Editing a nanobody against the toxin RelE

The target is the bacterial addiction module toxin RelE: MKWAVEFYEEEDGTAPVEQFLLSLAVEQKAKALAIVRLLEESGPGLPFPYTSQVRGKIRELRTQRGKDKIRILYFADNRRWNILLHGLIKRSDKLSEKDIEIAEQRMKKHNERLGKRQAL

The starting nanobody, numbered sequentially along its chain: EVQLVESGGGVVQPGGSLRLSCAASGFTSGIIPMYWYRQAAGIERELIASILLETSTKYVDSVKGRFTISRDNSENTMYLQMNSLRAEDTGLYYCATRENVNGKVVMVWGQGTLVTVSS

The predicted pose of the binder on its target:
């Protein structure tokens, strides 16, 4: 069984996590894509250390290549689709407040857009 | 460098079916999304279907329910199953993906495969 995974898209159709993935070096991109495929395969069954809670509904996909800790922030929307919100390379032990706020703003925008589509 | 090769086009009668394939090569890692476009004579290319991984698919309304995009990530191959074909589906079909070239994300296109629906 596979679980829907989708990129968050800005109003102009650009997808920040797609841009992030395409910016990665070869081996980093391979690692990041592997963890996204695991999310597609396992859905809510994906366990720590591959994913963990960040704040509220925001979770992070976790992998690394050498010193580079690769993180993709995501959430499950009300359709239970996993929406990839924000990607980053982390060199410290903690996500920054700015990164979490970006993901939260995108989650809110996604939910507003989804709510408007369902109300029509 | 990424290279895409379409195959499977041909001539069919209205109501018929075709399955297109898009073989991808030259990747340094996996392809994130892939796309099918079509171009009828005198018209710009139009996006008709997209797929992210194996499950996240989108279609334009004109093909929804008739066309199915799928992908085999182990073989780097994408497919378009086209059922209930109509004369208006006639055109050149392209697969496409995005690639990072010198820090700029650009579209990479195949050469196209011709689909003709005629009685």
């Amino acid at each position: 069984m596979k679980w829907a995974v989708e990129f968050y898209e800005e109003e102009d159709g650009t997808a920040p996590v797609e841009q992030f993935l395409l910016s990665l070096a070869v081996e980093q991109k391979a690692k990041a894509l592997a963890i996204v495929r695991l999310l597609e395969e396992s859905g809510p069954g994906l366990p720590f250390p591959y994913t963990s809670q960040v704040r509220g509904k925001i979770r992070e996909l976790r992998t690394q290549r050498g010193k580079d800790k690769i993180r993709i922030l995501y959430f499950a929307d009300n359709r239970r689709w996993n929406i990839l919100l924000h990607g980053l390379i982390k060199r410290s032990d903690k996500l920054s407040e700015k990164d979490i706020e970006i993901a939260e703003q995108r989650m809110k925008k996604h939910n507003e857009r989804l709510g408007k589509r369902q109300a029509l | 460098e990424v290279q895409l090769v379409e195959s499977g086009g041909g001539v069919v009668q209205p109501g018929g079916s075709l399955r297109l394939s898009c073989a991808a090569s030259g990747f340094t890692s996996g392809i994130i999304p892939m796309y099918w476009y079509r171009q009828a004579a005198g018209i710009e290319r139009e996006l008709i279907a997209s797929i992210l991984l194996e499950t996240s698919t989108k279609y334009v309304d004109s093909v929804k329910g008739r066309f199915t995009i799928s992908r085999d990530n182990s073989e780097n191959t994408m497919y378009l199953q086209m059922n209930s074909l109509r004369a208006e589906d006639t055109g050149l079909y392209y697969c496409a993906t995005r690639e990072n070239v010198n820090g700029k994300v650009v579209m990479v296109w195949g050469q196209g495969t011709l689909v003709t629906v005629s009685s």

All structures and changes in binding described here are computed predictions, not laboratory measurements.

Round 1 makes the binder edits L53W and R98K. L53, in CDR2, rests against target V5 and E40, while R98, in CDR3, forms a salt bridge with target E18. Predicted affinity is about unchanged, so the starting design remains the incumbent. W53 reaches target F7, L33, V36 and E40, and K98 preserves the bridge, but the wider packing brings no evident benefit.

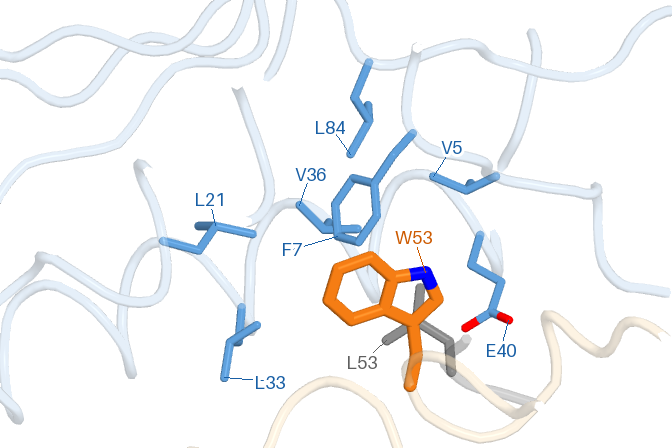
L53W near target F7, L33, V36 and E40, with the old side chain gray, the new one orange and target residues blue. Dashes in these pictures mark polar contacts in a single prediction; the text follows the consensus of the predictions, so the two can differ.

Round 2 tries T28Y and S56F. T28, in CDR1, grazes target K29, and S56, in CDR2, hydrogen-bonds to the backbone of target V5. Predicted affinity falls sharply. The variant cannot be placed reliably on the target. Phenylalanine lacks serine's hydroxyl and may be too bulky here, though either edit could be responsible.

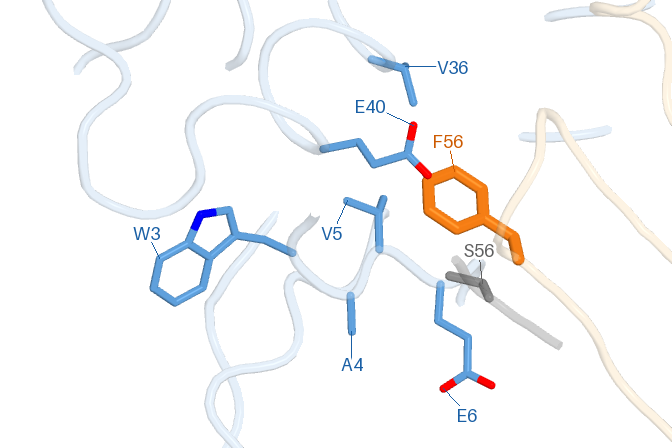
S56F near target W3, A4, V5 and E40.

Round 3 combines E54R with R98K. E54 pairs with target K2 and makes a backbone hydrogen bond to target E40; R98 pairs with target E18. The predicted effect is positive, and both edits enter the incumbent. R54 forms a salt bridge with target E41, despite lying near the positive target R37, and K98 keeps its partner. Binder S56 also gains hydrogen bonds to target E40. The charge reversal plausibly suits this acidic patch, although it is not tested alone.

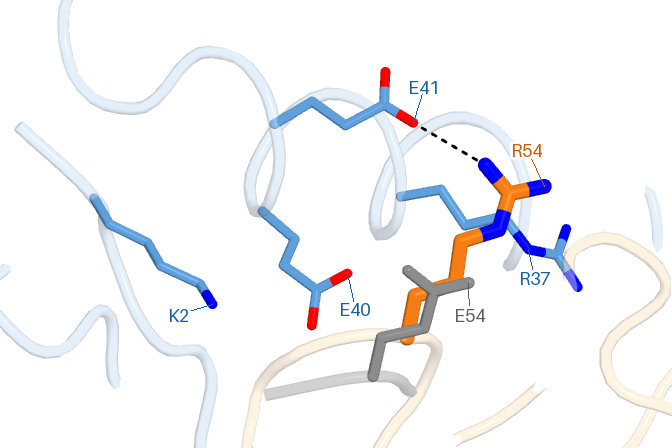
E54R among target K2, R37, E40 and E41.

Round 4 makes one edit, P33I, at a CDR1 proline that only brushes target E18. Predicted affinity rises, and I33 is carried forward. It lies against target F7, while binder G30 gains a backbone hydrogen bond to target K29. Isoleucine probably covers the aromatic ring better, and removing proline may let the loop settle.

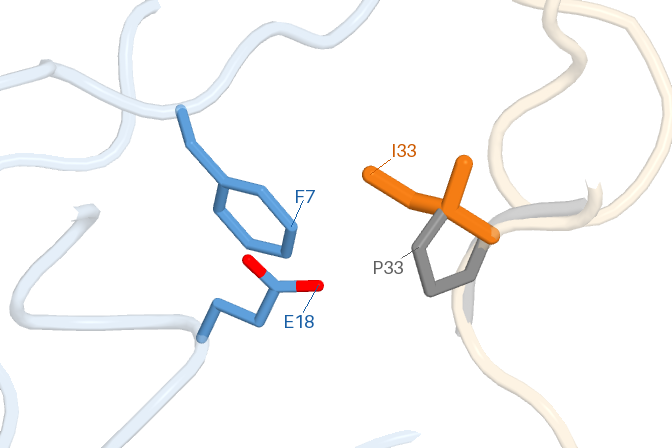
P33I beside target F7 and E18.

Round 5 tests L53D, replacing a leucine that now leans on target V36 and R37. The predicted effect is negative. D53 forms a salt bridge with target R37 but sits near the negative target E40, and binder R54 loses its bonds to target E40 and E41. A new ion pair apparently cannot repay the repulsion and lost packing.

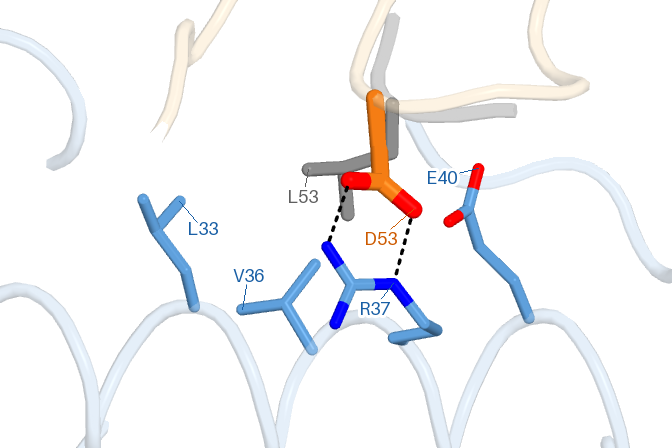
L53D near target L33, V36, R37 and E40.

Round 6 brings R54E, T55S and K98H. R54 pairs with target E41, T55 hydrogen-bonds to target E40, and K98 pairs with target E18. Predicted affinity falls. S55 keeps its bonds, but E54 hardly reaches the target, and H98 offers a hydrogen bond in place of a salt bridge. Removing positive charges that face glutamates is the likely cost.

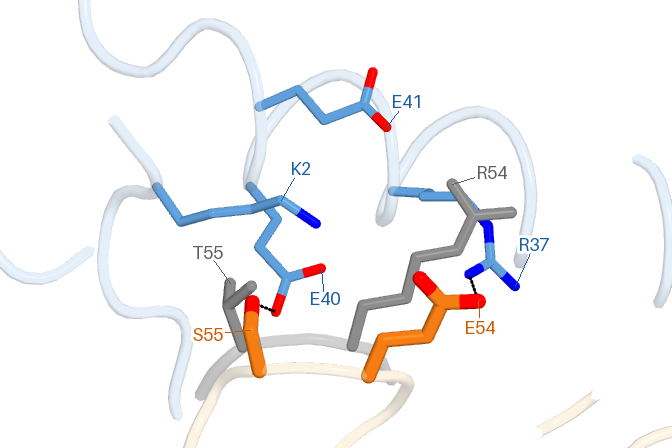
T55S and R54E near target K2, R37, E40 and E41.

Round 7 edits CDR2 with L52K, L53Y and R54Y. L52 covers target V5 and F7, L53 covers target V36 and R37, and R54 bonds to target E40 and E41. The predicted effect is strongly negative. The binder shifts, with K52 pairing with target E9 and E18, Y53 making little contact, and Y54 moving onto target V5, F7 and V36. Binder T55 and S56 lose hydrogen bonds that the new contacts seem unable to replace.

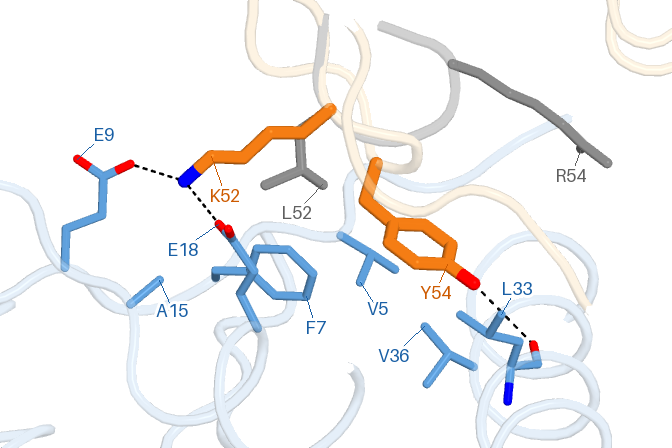
R54Y and L52K near target V5, F7, E9 and E18, with the old binder laid onto the new pose.

Round 8 introduces I31L, L53W and T55S. I31, in CDR1, has no lasting contact, L53 lies on target V36 and R37, and T55 bonds to target E40. Predicted affinity rises, making this the incumbent. L31 gains a backbone hydrogen bond to target R37, W53 lies along that arginine and bonds to target E40 and E41, and S55 keeps its backbone bond. Tryptophan's broad ring and polar NH may suit this charged helix, but the edits share the credit, and the same substitution came with no gain in round 1.

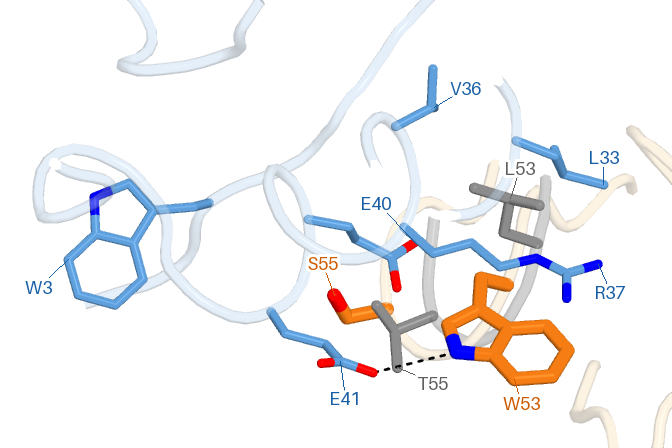
L53W and T55S near target R37, E40 and E41.

Round 9 applies L31I, R54E and S55T. The old residues make backbone hydrogen bonds, L31 to target R37 and the others to target E40. Predicted affinity drops. I31 loses its bond, while T55 adds packing. E54 pairs with target K2 and R37 but also approaches target E40 and E41, where repulsion may offset those bridges.

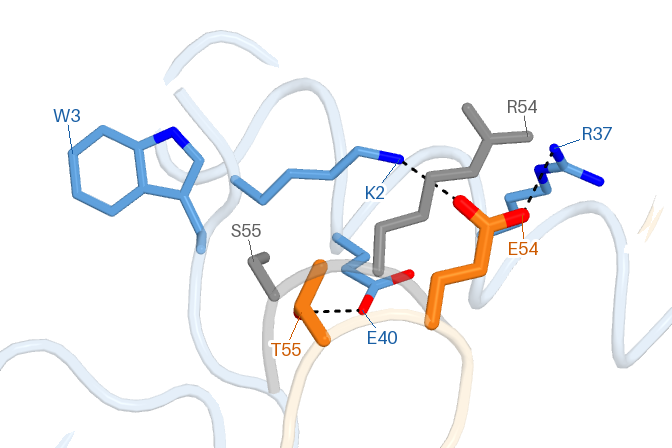
R54E and S55T near target K2, W3, R37 and E40.

Round 10 tries T28L, K98H and V105T. T28 skims target V26, K98 pairs with target E18, and V105, in CDR3, rests on target L22. A steep fall in predicted affinity follows. L28 finds no stable partner, H98 again trades the salt bridge for a hydrogen bond, and T105 makes only slight contact. CDR3 probably suffers from losing both charge and hydrophobic packing.

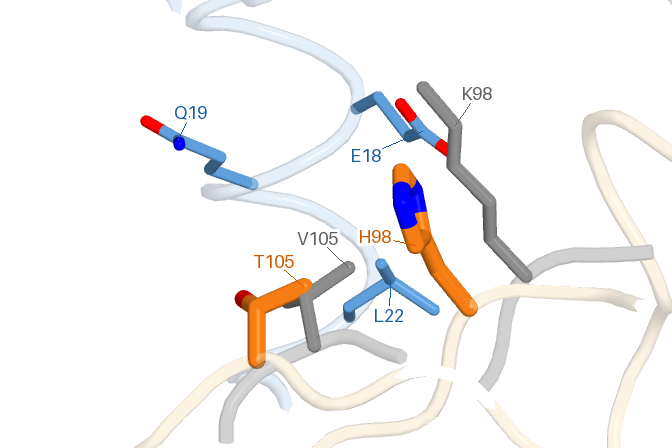
K98H and V105T beside target E18, Q19 and L22.

Round 11 makes W53L and R54E. W53 contacts target R37, E40 and E41, and R54 has a backbone bond to target E40. Predicted affinity falls a long way. L53 packs against target V36 and R37 without tryptophan's hydrogen bonds, and E54 pairs with target K2. Binder L31 loses its bond too, suggesting a looser hold on the helix.

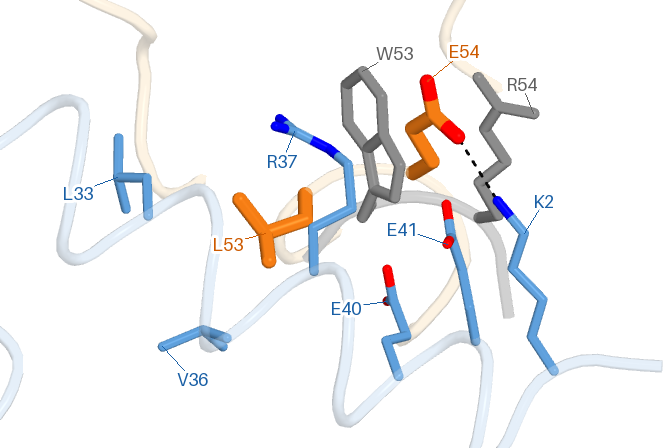
W53L and R54E near target K2, V36, R37 and E41.

Round 12 tests G30Y and S56Q. G30 has a backbone bond to target K29, while S56 nestles among target A4, V5 and E40, hydrogen-bonding to the latter two. The predicted effect is large and negative. Y30 adds packing on target A30 and L33, and Q56 bonds to the backbone of target W3 instead of V5. As in round 2, a larger residue may fit serine's site poorly, though a second edit again clouds the comparison.

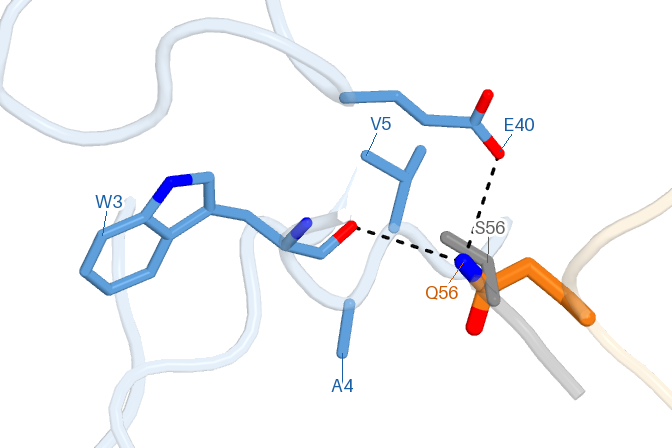
S56Q among target W3, A4, V5 and E40.

Round 13 edits CDR1 with S29V and Y35S. S29 hydrogen-bonds to target K29, and Y35 just reaches target E18. Predicted affinity drops steeply. Neither new residue holds a contact, and binder G30 and L31 lose their backbone bonds. The serine hydroxyl may help position the loop, or the tyrosine may support it.

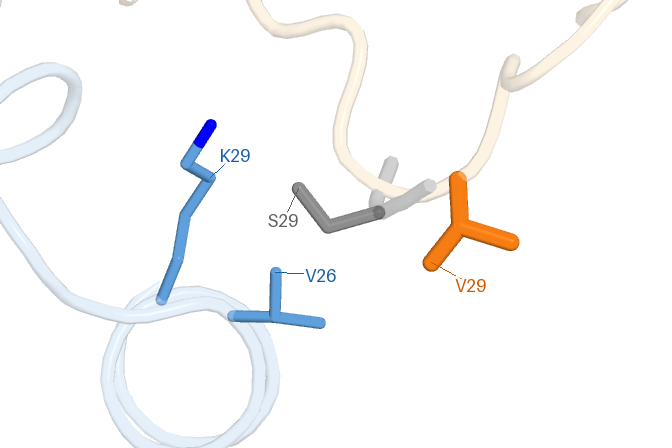
S29V beside target V26 and K29.

Round 14 pairs S29G with K98D, changing the residues that bond to target K29 and E18 respectively. The predicted effect is heavily negative. No reliable binding arrangement emerges, so the reason rests on chemistry alone: glycine removes the hydroxyl, and aspartate would face a like-charged glutamate.

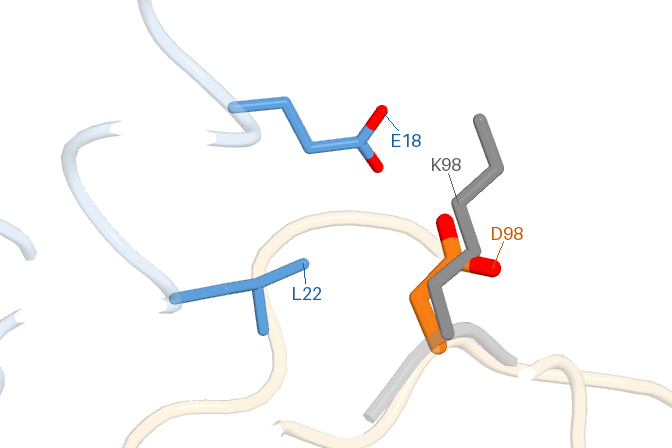
K98D near target E18 and L22, with the variant laid onto the earlier design's pose.

Round 15 combines S29L, S55K and V105I. S29 bonds to target K29, S55 bonds to target E40, and V105 touches target L22. Predicted affinity falls. K55 keeps the backbone bond and I105 spreads onto target Q19, but L29 only grazes the surface. Its lost hydrogen bond is a plausible cause, consistent with the other replacements of S29.

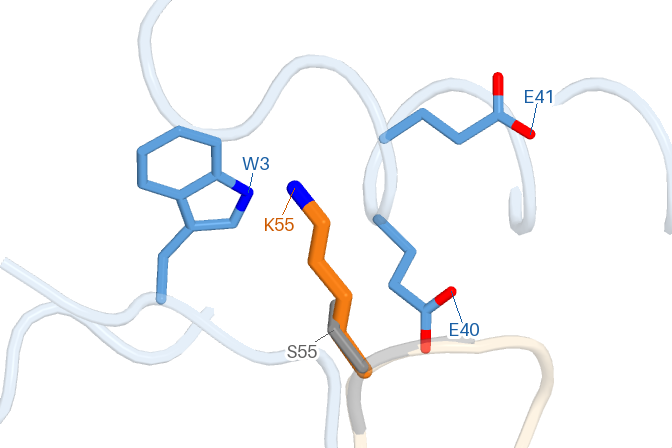
S55K near target W3, E40 and E41.

Round 16 tries W53L and S55T. W53 lies on target R37 and bonds to target E40 and E41; S55 also bonds to target E40. The predicted effect is negative, and the incumbent stays. T55 adds contacts with target K2 and E40, but L53 offers only packing, and binder L31 loses its bond to target R37. This hints that tryptophan also helps hold CDR1 in place.

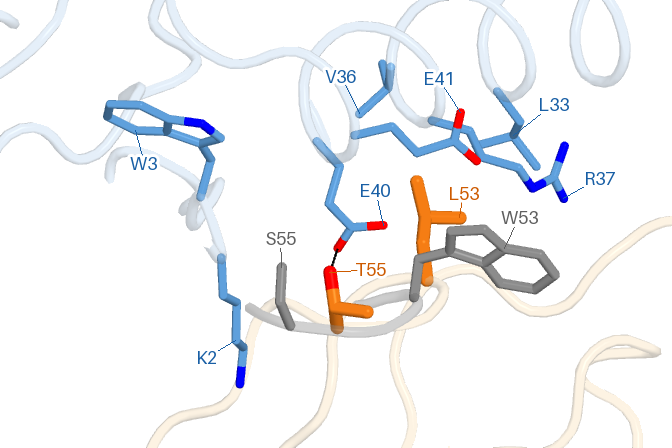
W53L and S55T near target K2, R37, E40 and E41.

The best design is the incumbent from round 8, carrying I31L, P33I, L53W, E54R, T55S and R98K. Its predicted affinity is far above that of the start, and its interface is modelled with confidence.

Its sequence is: EVQLVESGGGVVQPGGSLRLSCAASGFTSGLIIMYWYRQAAGIERELIASILWRSSTKYVDSVKGRFTISRDNSENTMYLQMNSLRAEDTGLYYCATKENVNGKVVMVWGQGTLVTVSS

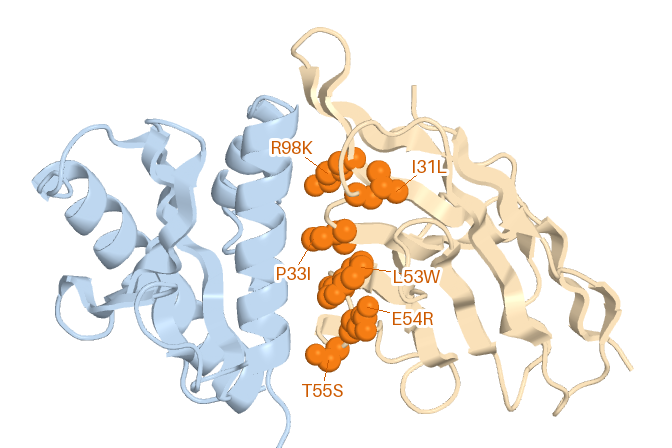
The final complex, with the target pale blue, the binder pale orange and the changed side chains as orange spheres.

Against RelE, the predictions favor hydrophobic packing bordered by hydrogen bonds and matched charges. Binder I32, I33 and L52 cover the nonpolar surface around target V5, F7 and L33, while binder V105 rests on target L22. Isoleucine at position 33 is the only gain isolated by a single edit. In CDR2, they favor tryptophan at 53 against target R37 and E41, arginine over glutamate at 54, and small polar residues at 55 and 56 beside target E40. They also favor serine at 29 facing target K29 and a positive side chain at 98 facing target E18. Binder K58, never edited, supplies a salt bridge to target E6.

The predictions disfavor acidic residues at binder positions 53, 54 and 98, histidine at 98, bulk at 56 and loss of the hydroxyl at 29, though most of this evidence comes from combined edits. Added salt bridges or packing tend not to raise predicted affinity when the hydrogen bonds of CDR1 and CDR2 are lost in exchange.